Interviewer: The target is a glyoxalase from Bacillales, with this sequence: MDNYIGLNHVQVSGPKGKDKIAIEFYEGVLGFKQIAKPESLKARGGAWFEIGNNQQLHYGVEDEFTAAKKAHPAFEVKSLETLKNILKNKNYDYKIDDLLPHADRIFVNDPFGNRLEFMELK

The binder is a nanobody, numbered sequentially rather than by an antibody scheme, and it starts as: EVQLVESGGGLVQAGGSLRLFCAASGFTFSDYHMAWLRQAPGKRREWVAYIDSDGFKLYADSVRDRFTISRDNAKNTVSLQMNSLKPEDTAIYFCAAGNKWYFFRRDIESLFDHWGQGTQVTVSS

The predicted pose of the binder on its target:
Amino acid sequence: MDNYIGLNHVQVSGPKGKDKIAIEFYEGVLGFKQIAKPESLKARGGAWFEIGNNQQLHYGVEDEFTAAKKAHPAFEVKSLETLKNILKNKNYDYKIDDLLPHADRIFVNDPFGNRLEFMELK
Amino acid sequence: EVQLVESGGGLVQAGGSLRLFCAASGFTFSDYHMAWLRQAPGKRREWVAYIDSDGFKLYADSVRDRFTISRDNAKNTVSLQMNSLKPEDTAIYFCAAGNKWYFFRRDIESLFDHWGQGTQVTVSS
């Protein structure tokens, strides 16, 4: 593993014309901080977010978007309980998974059906 | 008066196909998001498929790749093509309309302003 530093970002996608919905979810619900896109990329639509640890989530626009069945990003959180409380208070659905011996985790769908995993290491 | 009228339900053997239709009247159909929900006996109503006013589609995990929602704004109809039917698909199927965006919420019924009476789908083993 000597040549690699880590992940710079992950990308999720959604349909054309729904950037405000994406921002409402990723920033308004999950609390990711929106950051500026380079000027050369603004015409493509979408939105970029800081997620900690110098890593980013990029929301991109696709024509005729369909979410993947299984492929998804996974995010480490300091407290799953804090995230669960945020989701409960906003009446968002999530699924608990307890099959990993070394982590607690939940799964959440974004507004476009993208699967997102949130995990707290034990 | 707002009306949503479902049709196309019936009895079908497992592995078969069925197409449901919902005819809408009394509102500006092209401005509304449309959905199919279902309720099996003794179960809570659950969402099945969603199509927004722009044609973007979402499906419940249990039906994706088997069901297809579509809309025809010229005819004010929404349809649900159901393939590879299973006994677990047995339910009353409801057409619903709303102008709020779906966000995978627990309170899904609150997103819809108008509901049909439902059509029975029965899948025999």
């Amino acid at each position: 593993m000597d040549n690699y530093i880590g992940l710079n970002h992950v990308q999720v996608s959604g349909p054309k014309g729904k950037d405000k919905i994406a921002i409402e979810f990723y920033e308004g619900v999950l609390g990711f901080k929106q950051i500026a896109k380079p000027e050369s990329l603004k015409a493509r639509g979408g939105a970029w977010f800081e997620i900690g640890n110098n890593q980013q989530l990029h929301y991109g626009v696709e024509d005729e978007f369909t979410a993947a069945k299984k492929a998804h990003p996974a995010f480490e959180v300091k407290s799953l309980e804090t995230l669960k409380n945020i989701l409960k208070n906003k009446n968002y659905d999530y699924k608990i998974d307890d099959l990993l011996p070394h982590a607690d985790r939940i799964f959440v769908n974004d507004p476009f059906g993208n699967r997102l995993e949130f995990m707290e290491l034990k | 008066e707002v009306q949503l009228v479902e049709s196309g339900g019936g009895l079908v053997q497992a592995g078969g196909s069925l197409r449901l239709f919902c005819a809408a009247s009394g509102f500006t159909f092209s401005d509304y998001h449309m959905a199919w929900l279902r309720q099996a006996p003794g179960k809570r109503r659950e969402w099945v498929a969603y199509i927004d006013s722009d044609g973007f589609k979402l499906y419940a995990d249990s039906v994706r790749d088997r069901f297809t929602i579509s809309r025809d704004n010229a005819k004010n109809t929404v349809s649900l093509q159901m393939n590879s039917l299973k006994p677990e698909d047995t339910a009353i199927y409801f057409c619903a309309a709303g102008n709020k965006w779906y966000f995978f919420r627990r309170d899904i019924e609150s997103l819809f302003d108008h509901w049909g009476q439902g059509t029975q789908v029965t899948v025999s083993s």

Where is the site?

Designer: Mostly on target loops, including Pro15, Lys18, Phe65 to Lys69, Asn91 to Asp93, Pro111 and Phe112. The binder meets them with its CDR2 and CDR3 loops and some framework. Every structure and binding verdict here is computed, not measured.

Interviewer: Each step is compared with the parent sequence, the best binder so far. Should Ser110Lys be avoided?

Designer: Not necessarily; it's predicted to be neutral. Neither residue at this CDR3 position makes steady contact with the target.

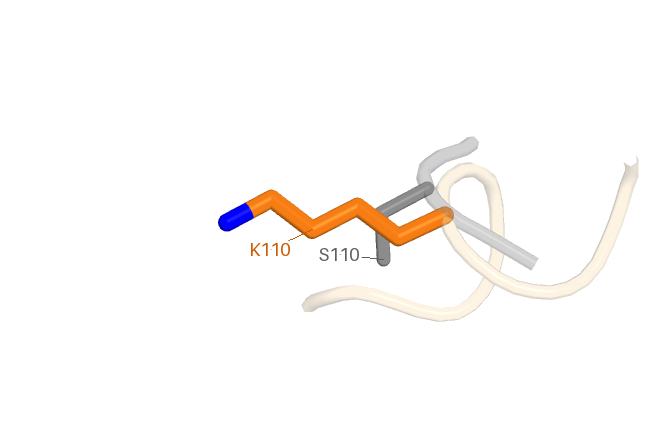
Ser110Lys, with the old side chain gray and the new orange; target residues, blue in close-ups, are too distant to appear. Each close-up shows one of several predicted models, with close polar atoms joined by dashes; the description keeps to bonds found in a majority of the models.

Interviewer: What would you expect Phe104His to do?

Designer: Probably weaken binding greatly. In CDR3, Phe104 forms a backbone hydrogen bond with target Asp93 and rests against target Asn109, Asp110, Pro111 and Gly113. The variant cannot be placed reliably; histidine may be too small or polar.

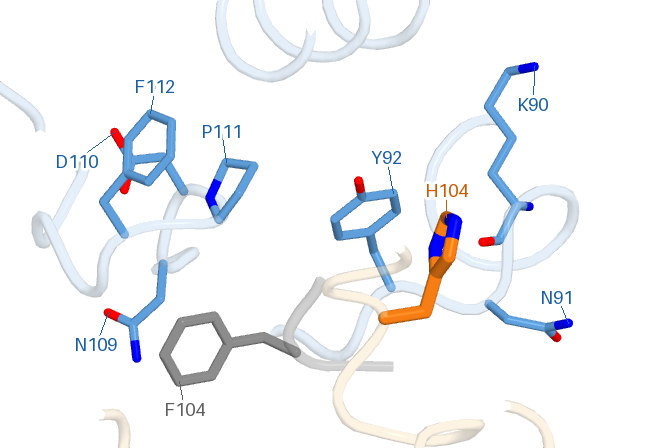
Phe104His, with target Lys90 to Tyr92 and Asn109 to Phe112.

Interviewer: Evaluate the effect of Phe103Met on affinity.

Designer: Predicted affinity increases, so this becomes the parent sequence. Phenylalanine lies against target Ile21, Tyr92 and Pro111, while methionine only grazes the last two. Binder neighbours also lose contact with target Lys18 and Asp110, so contacts don't explain the gain.

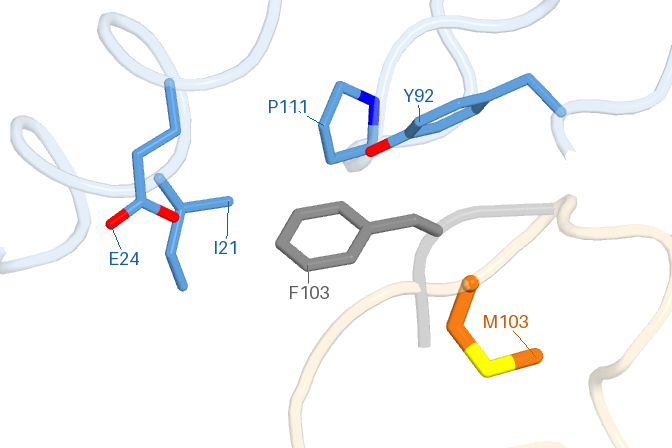
Phe103Met, with target Ile21, Glu24, Tyr92 and Pro111.

Interviewer: I'm considering ordering Phe104Tyr/Asp107Gly. Is it better or worse than the parent sequence?

Designer: Worse; modelled binding drops. Tyrosine keeps phenylalanine's contacts, but glycine gives up aspartate's contact with target Asn91, and binder Arg106 loses a hydrogen bond to that residue. This step alone cannot separate the two edits.

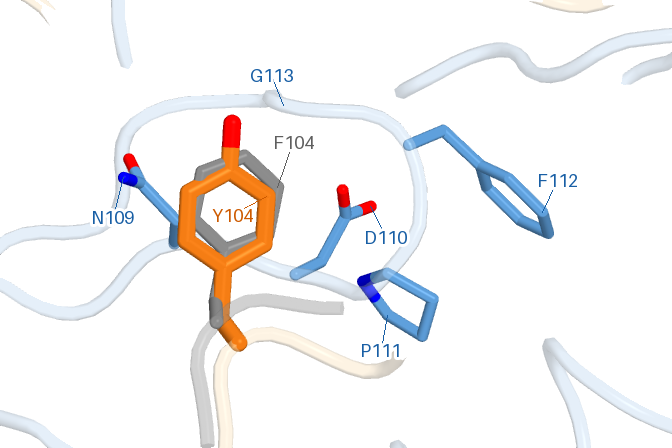
Phe104Tyr, with target Asn109 to Gly113.

Interviewer: Should Trp101Val be avoided?

Designer: Not necessarily; it's computed to be neutral, so the parent sequence stays. This CDR3 tryptophan covers target Ile21, Pro111 and Phe112, whereas valine makes no steady contact. The large ring apparently adds little.

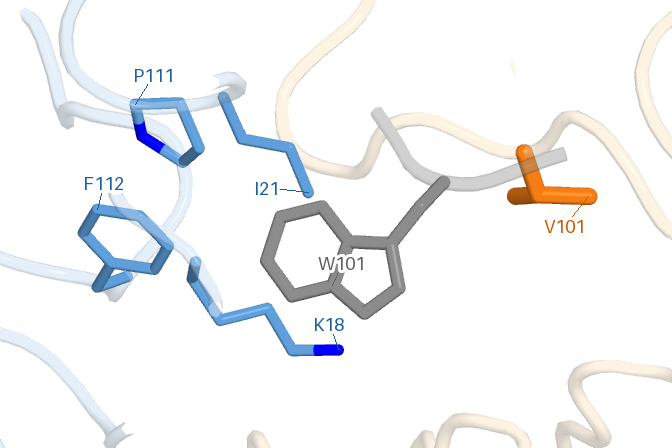
Trp101Val, with target Lys18, Ile21, Pro111 and Phe112.

Interviewer: What might Tyr102Asn do to binding, if anything?

Designer: The prediction is a sharp weakening. Tyr102 in CDR3 leans on target Glu24 and hydrogen bonds to it. Asparagine, which gives no dependable pose, may be too short to do either.

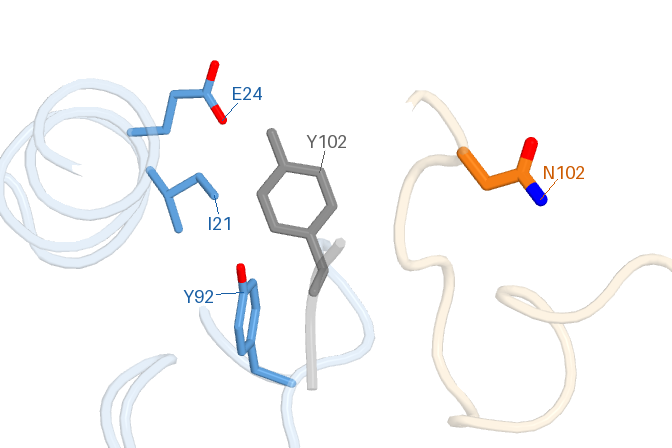
Tyr102Asn laid onto the parent's pose, with target Ile21, Glu24 and Tyr92.

Interviewer: Evaluate Phe56Arg.

Designer: Predicted affinity falls steeply. Phe56 in CDR2 sits against target Pro15, Phe65 and Phe112. The variant has no convincing placement, plausibly because a flexible, charged chain suits this hydrophobic patch poorly.

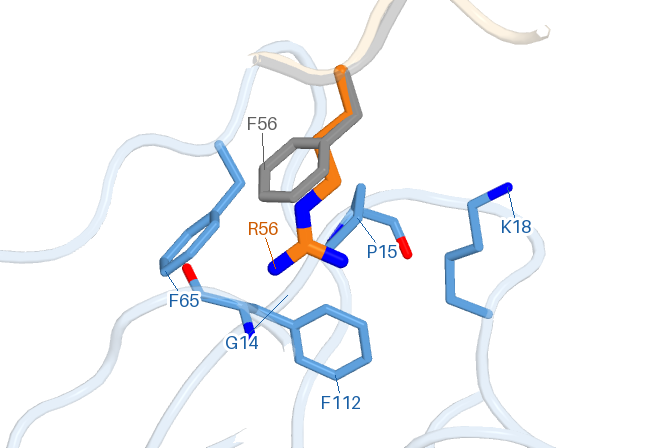
Phe56Arg laid onto the parent's pose, with target Pro15, Lys18, Phe65 and Phe112.

Interviewer: Would Tyr102His be a better or worse order than the parent sequence?

Designer: Far worse, by prediction. Histidine offers a ring and hydrogen bonding, yet yields no reliable pose. Tyrosine's reach toward target Glu24, or its larger surface, may be what matters.

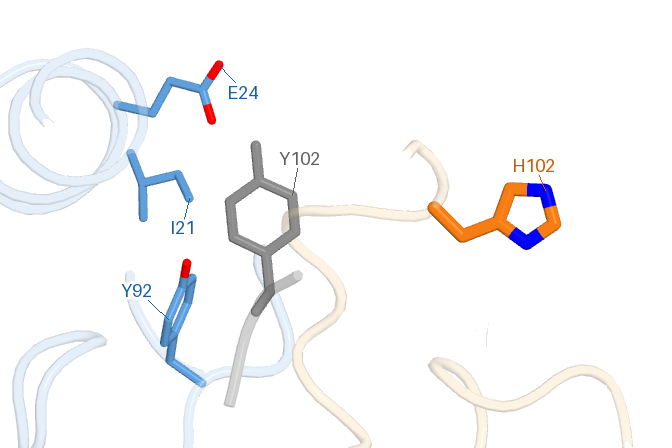
Tyr102His laid onto the parent's pose, with target Ile21, Glu24 and Tyr92.

Interviewer: Should Arg106Gly be avoided?

Designer: Yes, predicted binding drops. This CDR3 arginine hydrogen bonds to target Asn91 and the Lys88 backbone, and lies along target Lys88 and Asp93. Glycine makes only backbone hydrogen bonds, to target Asn91 and Asp93, which seemingly cannot replace the side chain.

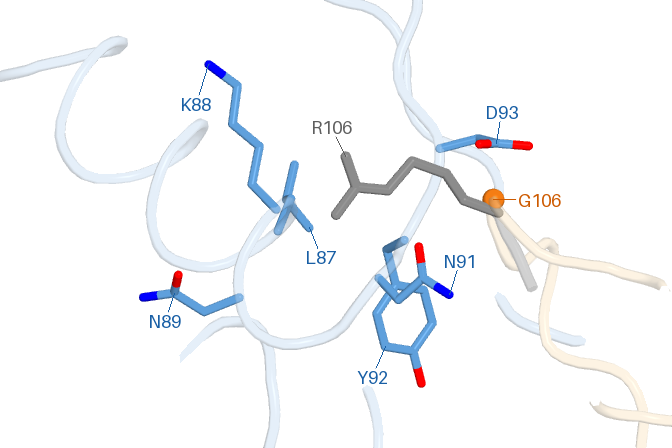
Arg106Gly, with target Lys88 and Asn91 to Asp93.

Interviewer: What do you expect from Phe56Ile?

Designer: Probably much weaker binding, and the model finds no trustworthy pose. Isoleucine is hydrophobic but branched, which suggests that target Pro15, Phe65 and Phe112 prefer a flat aromatic face.

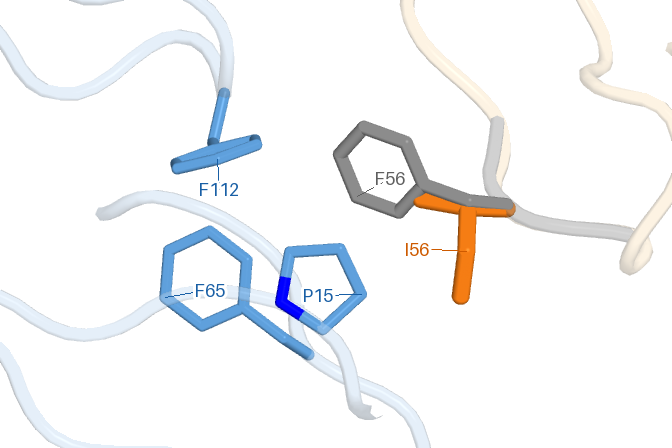
Phe56Ile laid onto the parent's pose, with target Pro15, Phe65 and Phe112.

Interviewer: Assess how Asp52Glu affects affinity.

Designer: Computed affinity decreases greatly. Asp52 in CDR2 forms a salt bridge with target Lys18. Glutamate keeps the charge, but the pose becomes uncertain, perhaps because its extra carbon doesn't fit.

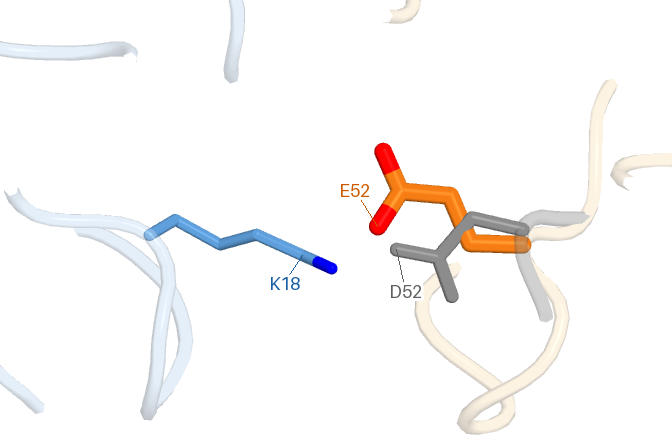
Asp52Glu laid onto the parent's pose, with target Lys18.

Interviewer: If I order Phe104Tyr alone, is it better or worse?

Designer: Better; predicted binding improves, and the edit joins the parent sequence. Tyrosine keeps the backbone bond to target Asp93 and contacts with target Asn109 and Gly113, though not Pro111. Binder Tyr102 now touches target Phe25 and hydrogen bonds to the target's Asn109 backbone, which may explain the gain. This points to Asp107Gly as the costly half of the earlier pair.

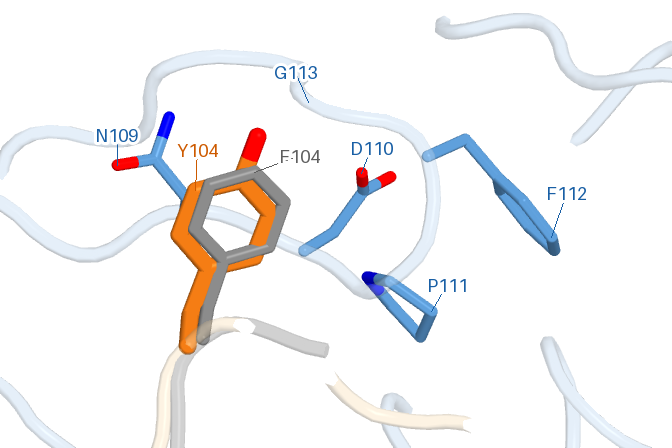
Phe104Tyr, with target Asn109 to Gly113.

Interviewer: Should Arg106Tyr be avoided?

Designer: Yes, modelled binding drops. Tyrosine retains the backbone bond to target Asn91 and contact with Asp93, but leans on target Asn91 instead of Tyr92. Binder Tyr102 loses target Phe25, Asn109 and Asp110, so the cost may arise elsewhere in the loop.

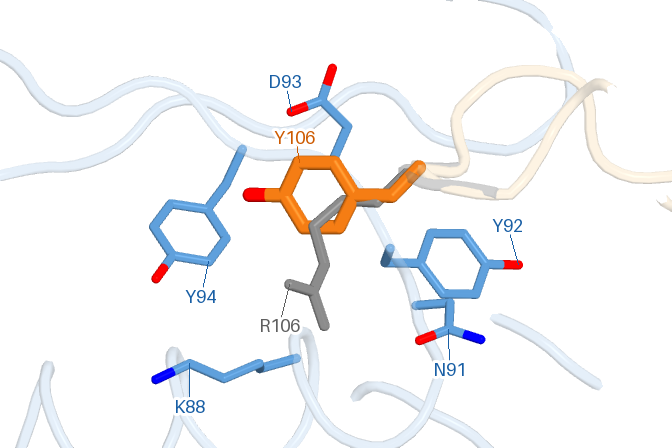
Arg106Tyr, with target Lys88 and Asn91 to Tyr94.

Interviewer: What would Phe56Ile do in the current parent sequence?

Designer: Probably weaken binding severely, again without a credible predicted pose. The improvement in CDR3 doesn't appear to cover for losing the ring against target Pro15, Phe65 and Phe112.

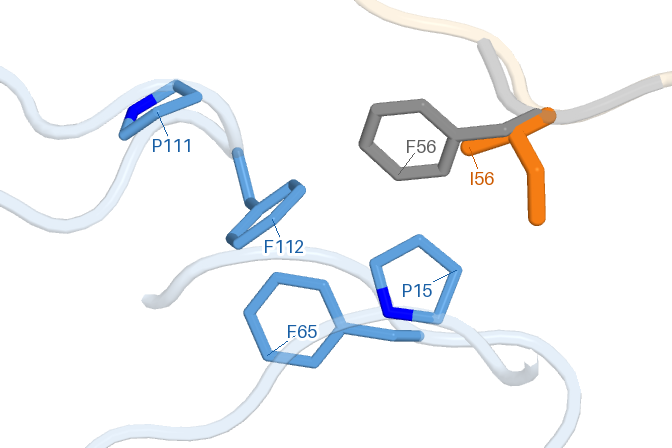
Phe56Ile laid onto the parent's pose, with target Pro15, Phe65, Pro111 and Phe112.

Interviewer: Evaluate Ile108Val.

Designer: No discernible effect on predicted affinity. Neither side chain at this CDR3 position steadily touches the target, and isoleucine stays.

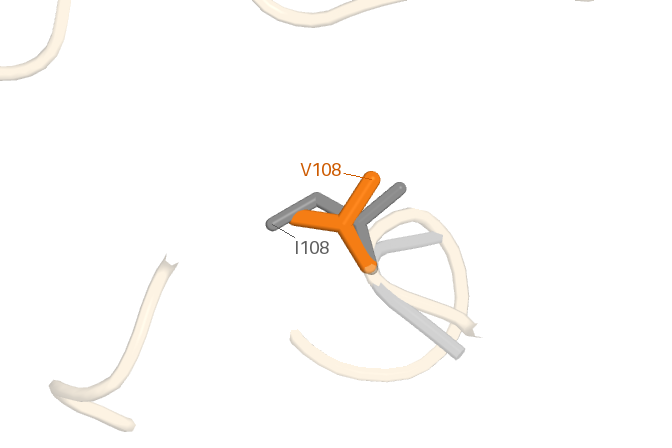
Ile108Val, with no target residue near enough to draw.

Interviewer: Would Trp101Leu be a better or worse choice than the parent sequence?

Designer: Neither; it's predicted to be about the same, and isn't kept. Tryptophan touches target Lys18, Ile21, Pro111 and Phe112, while leucine reaches only Ile21. Again, the extra contacts seem dispensable.

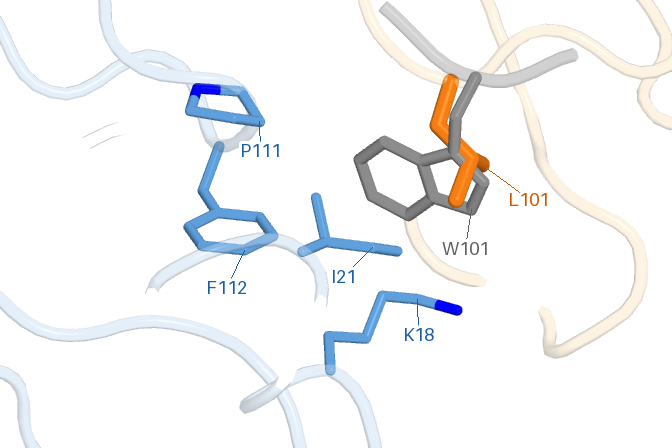
Trp101Leu, with target Lys18, Ile21, Pro111 and Phe112.

Interviewer: Should Trp101Val/Met103Leu be avoided?

Designer: No, it boosts predicted binding, and both edits are carried forward. Of tryptophan's contacts, valine keeps only target Ile21, and binder position 103 has no steady contact before or after. Binder Arg105 gains contact with target Tyr92, while binder Asp107 loses a hydrogen bond to target Asn91. None of this clearly explains the gain. Valine alone is neutral in an earlier parent sequence, but leucine is untested alone, so the credit stays with the pair.

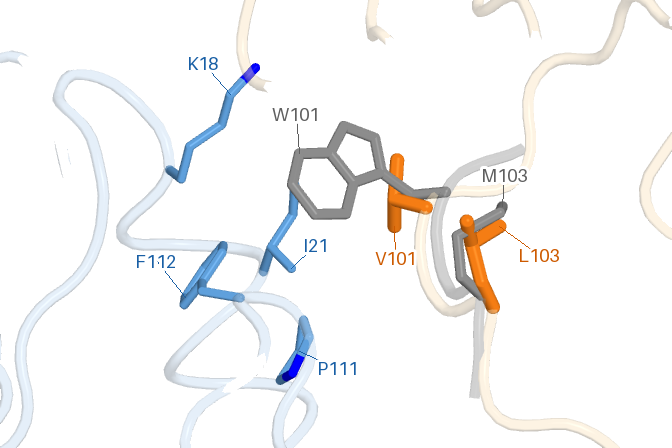
Trp101Val/Met103Leu, with target Lys18, Ile21, Pro111 and Phe112.

Interviewer: What would you expect from Tyr104Phe?

Designer: Probably weaker binding, so tyrosine stays. Both residues are modelled with the backbone bond to target Asp93 and contacts with target Asn109 and Gly113. The hydroxyl seems to help in a way the contacts don't show.

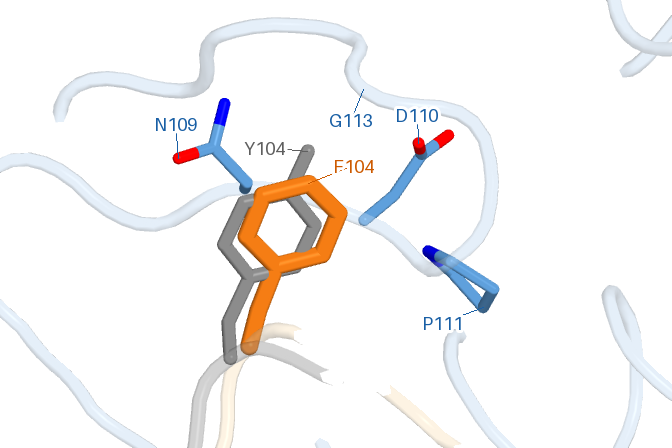
Tyr104Phe, with target Asn109, Asp110, Pro111 and Gly113.

Interviewer: Which design ranks highest overall?

Designer: The one with Trp101Val/Phe103Leu/Phe104Tyr, predicted to bind far better than the start, with a confidently modelled interface: EVQLVESGGGLVQAGGSLRLFCAASGFTFSDYHMAWLRQAPGKRREWVAYIDSDGFKLYADSVRDRFTISRDNAKNTVSLQMNSLKPEDTAIYFCAAGNKVYLYRRDIESLFDHWGQGTQVTVSS

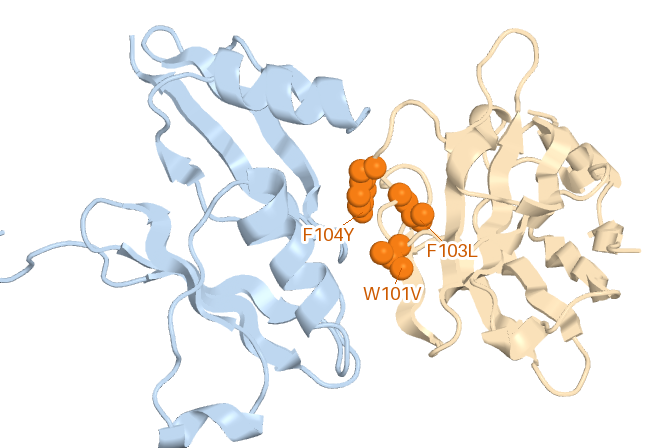
The final complex, target pale blue and binder pale orange, with side chains that differ from the start as orange spheres.

Interviewer: What does this target want from a binder?

Designer: In CDR2, the predictions favor an aromatic Phe56 against target Pro15 and Phe112, and a short acidic Asp52 at target Lys18. Binder Asp54 and Asp65 add salt bridges to target Lys18 and Lys69 respectively, though no edit tests them.

In CDR3, they favor tyrosines at 102 and 104 around target Asn109, and Arg106 and Asp107 beside target Asn91, with backbone hydrogen bonds holding the loop along target Lys90 to Asp93. Binder positions 101 and 103 do best as valine and leucine together, while 108 and 110 tolerate the edits tried.

The predictions argue against glycine at binder position 106 or 107, tyrosine at 106 and, most strongly, a longer acid at 52, a nonaromatic residue at 56, or a smaller polar one at 102 or 104.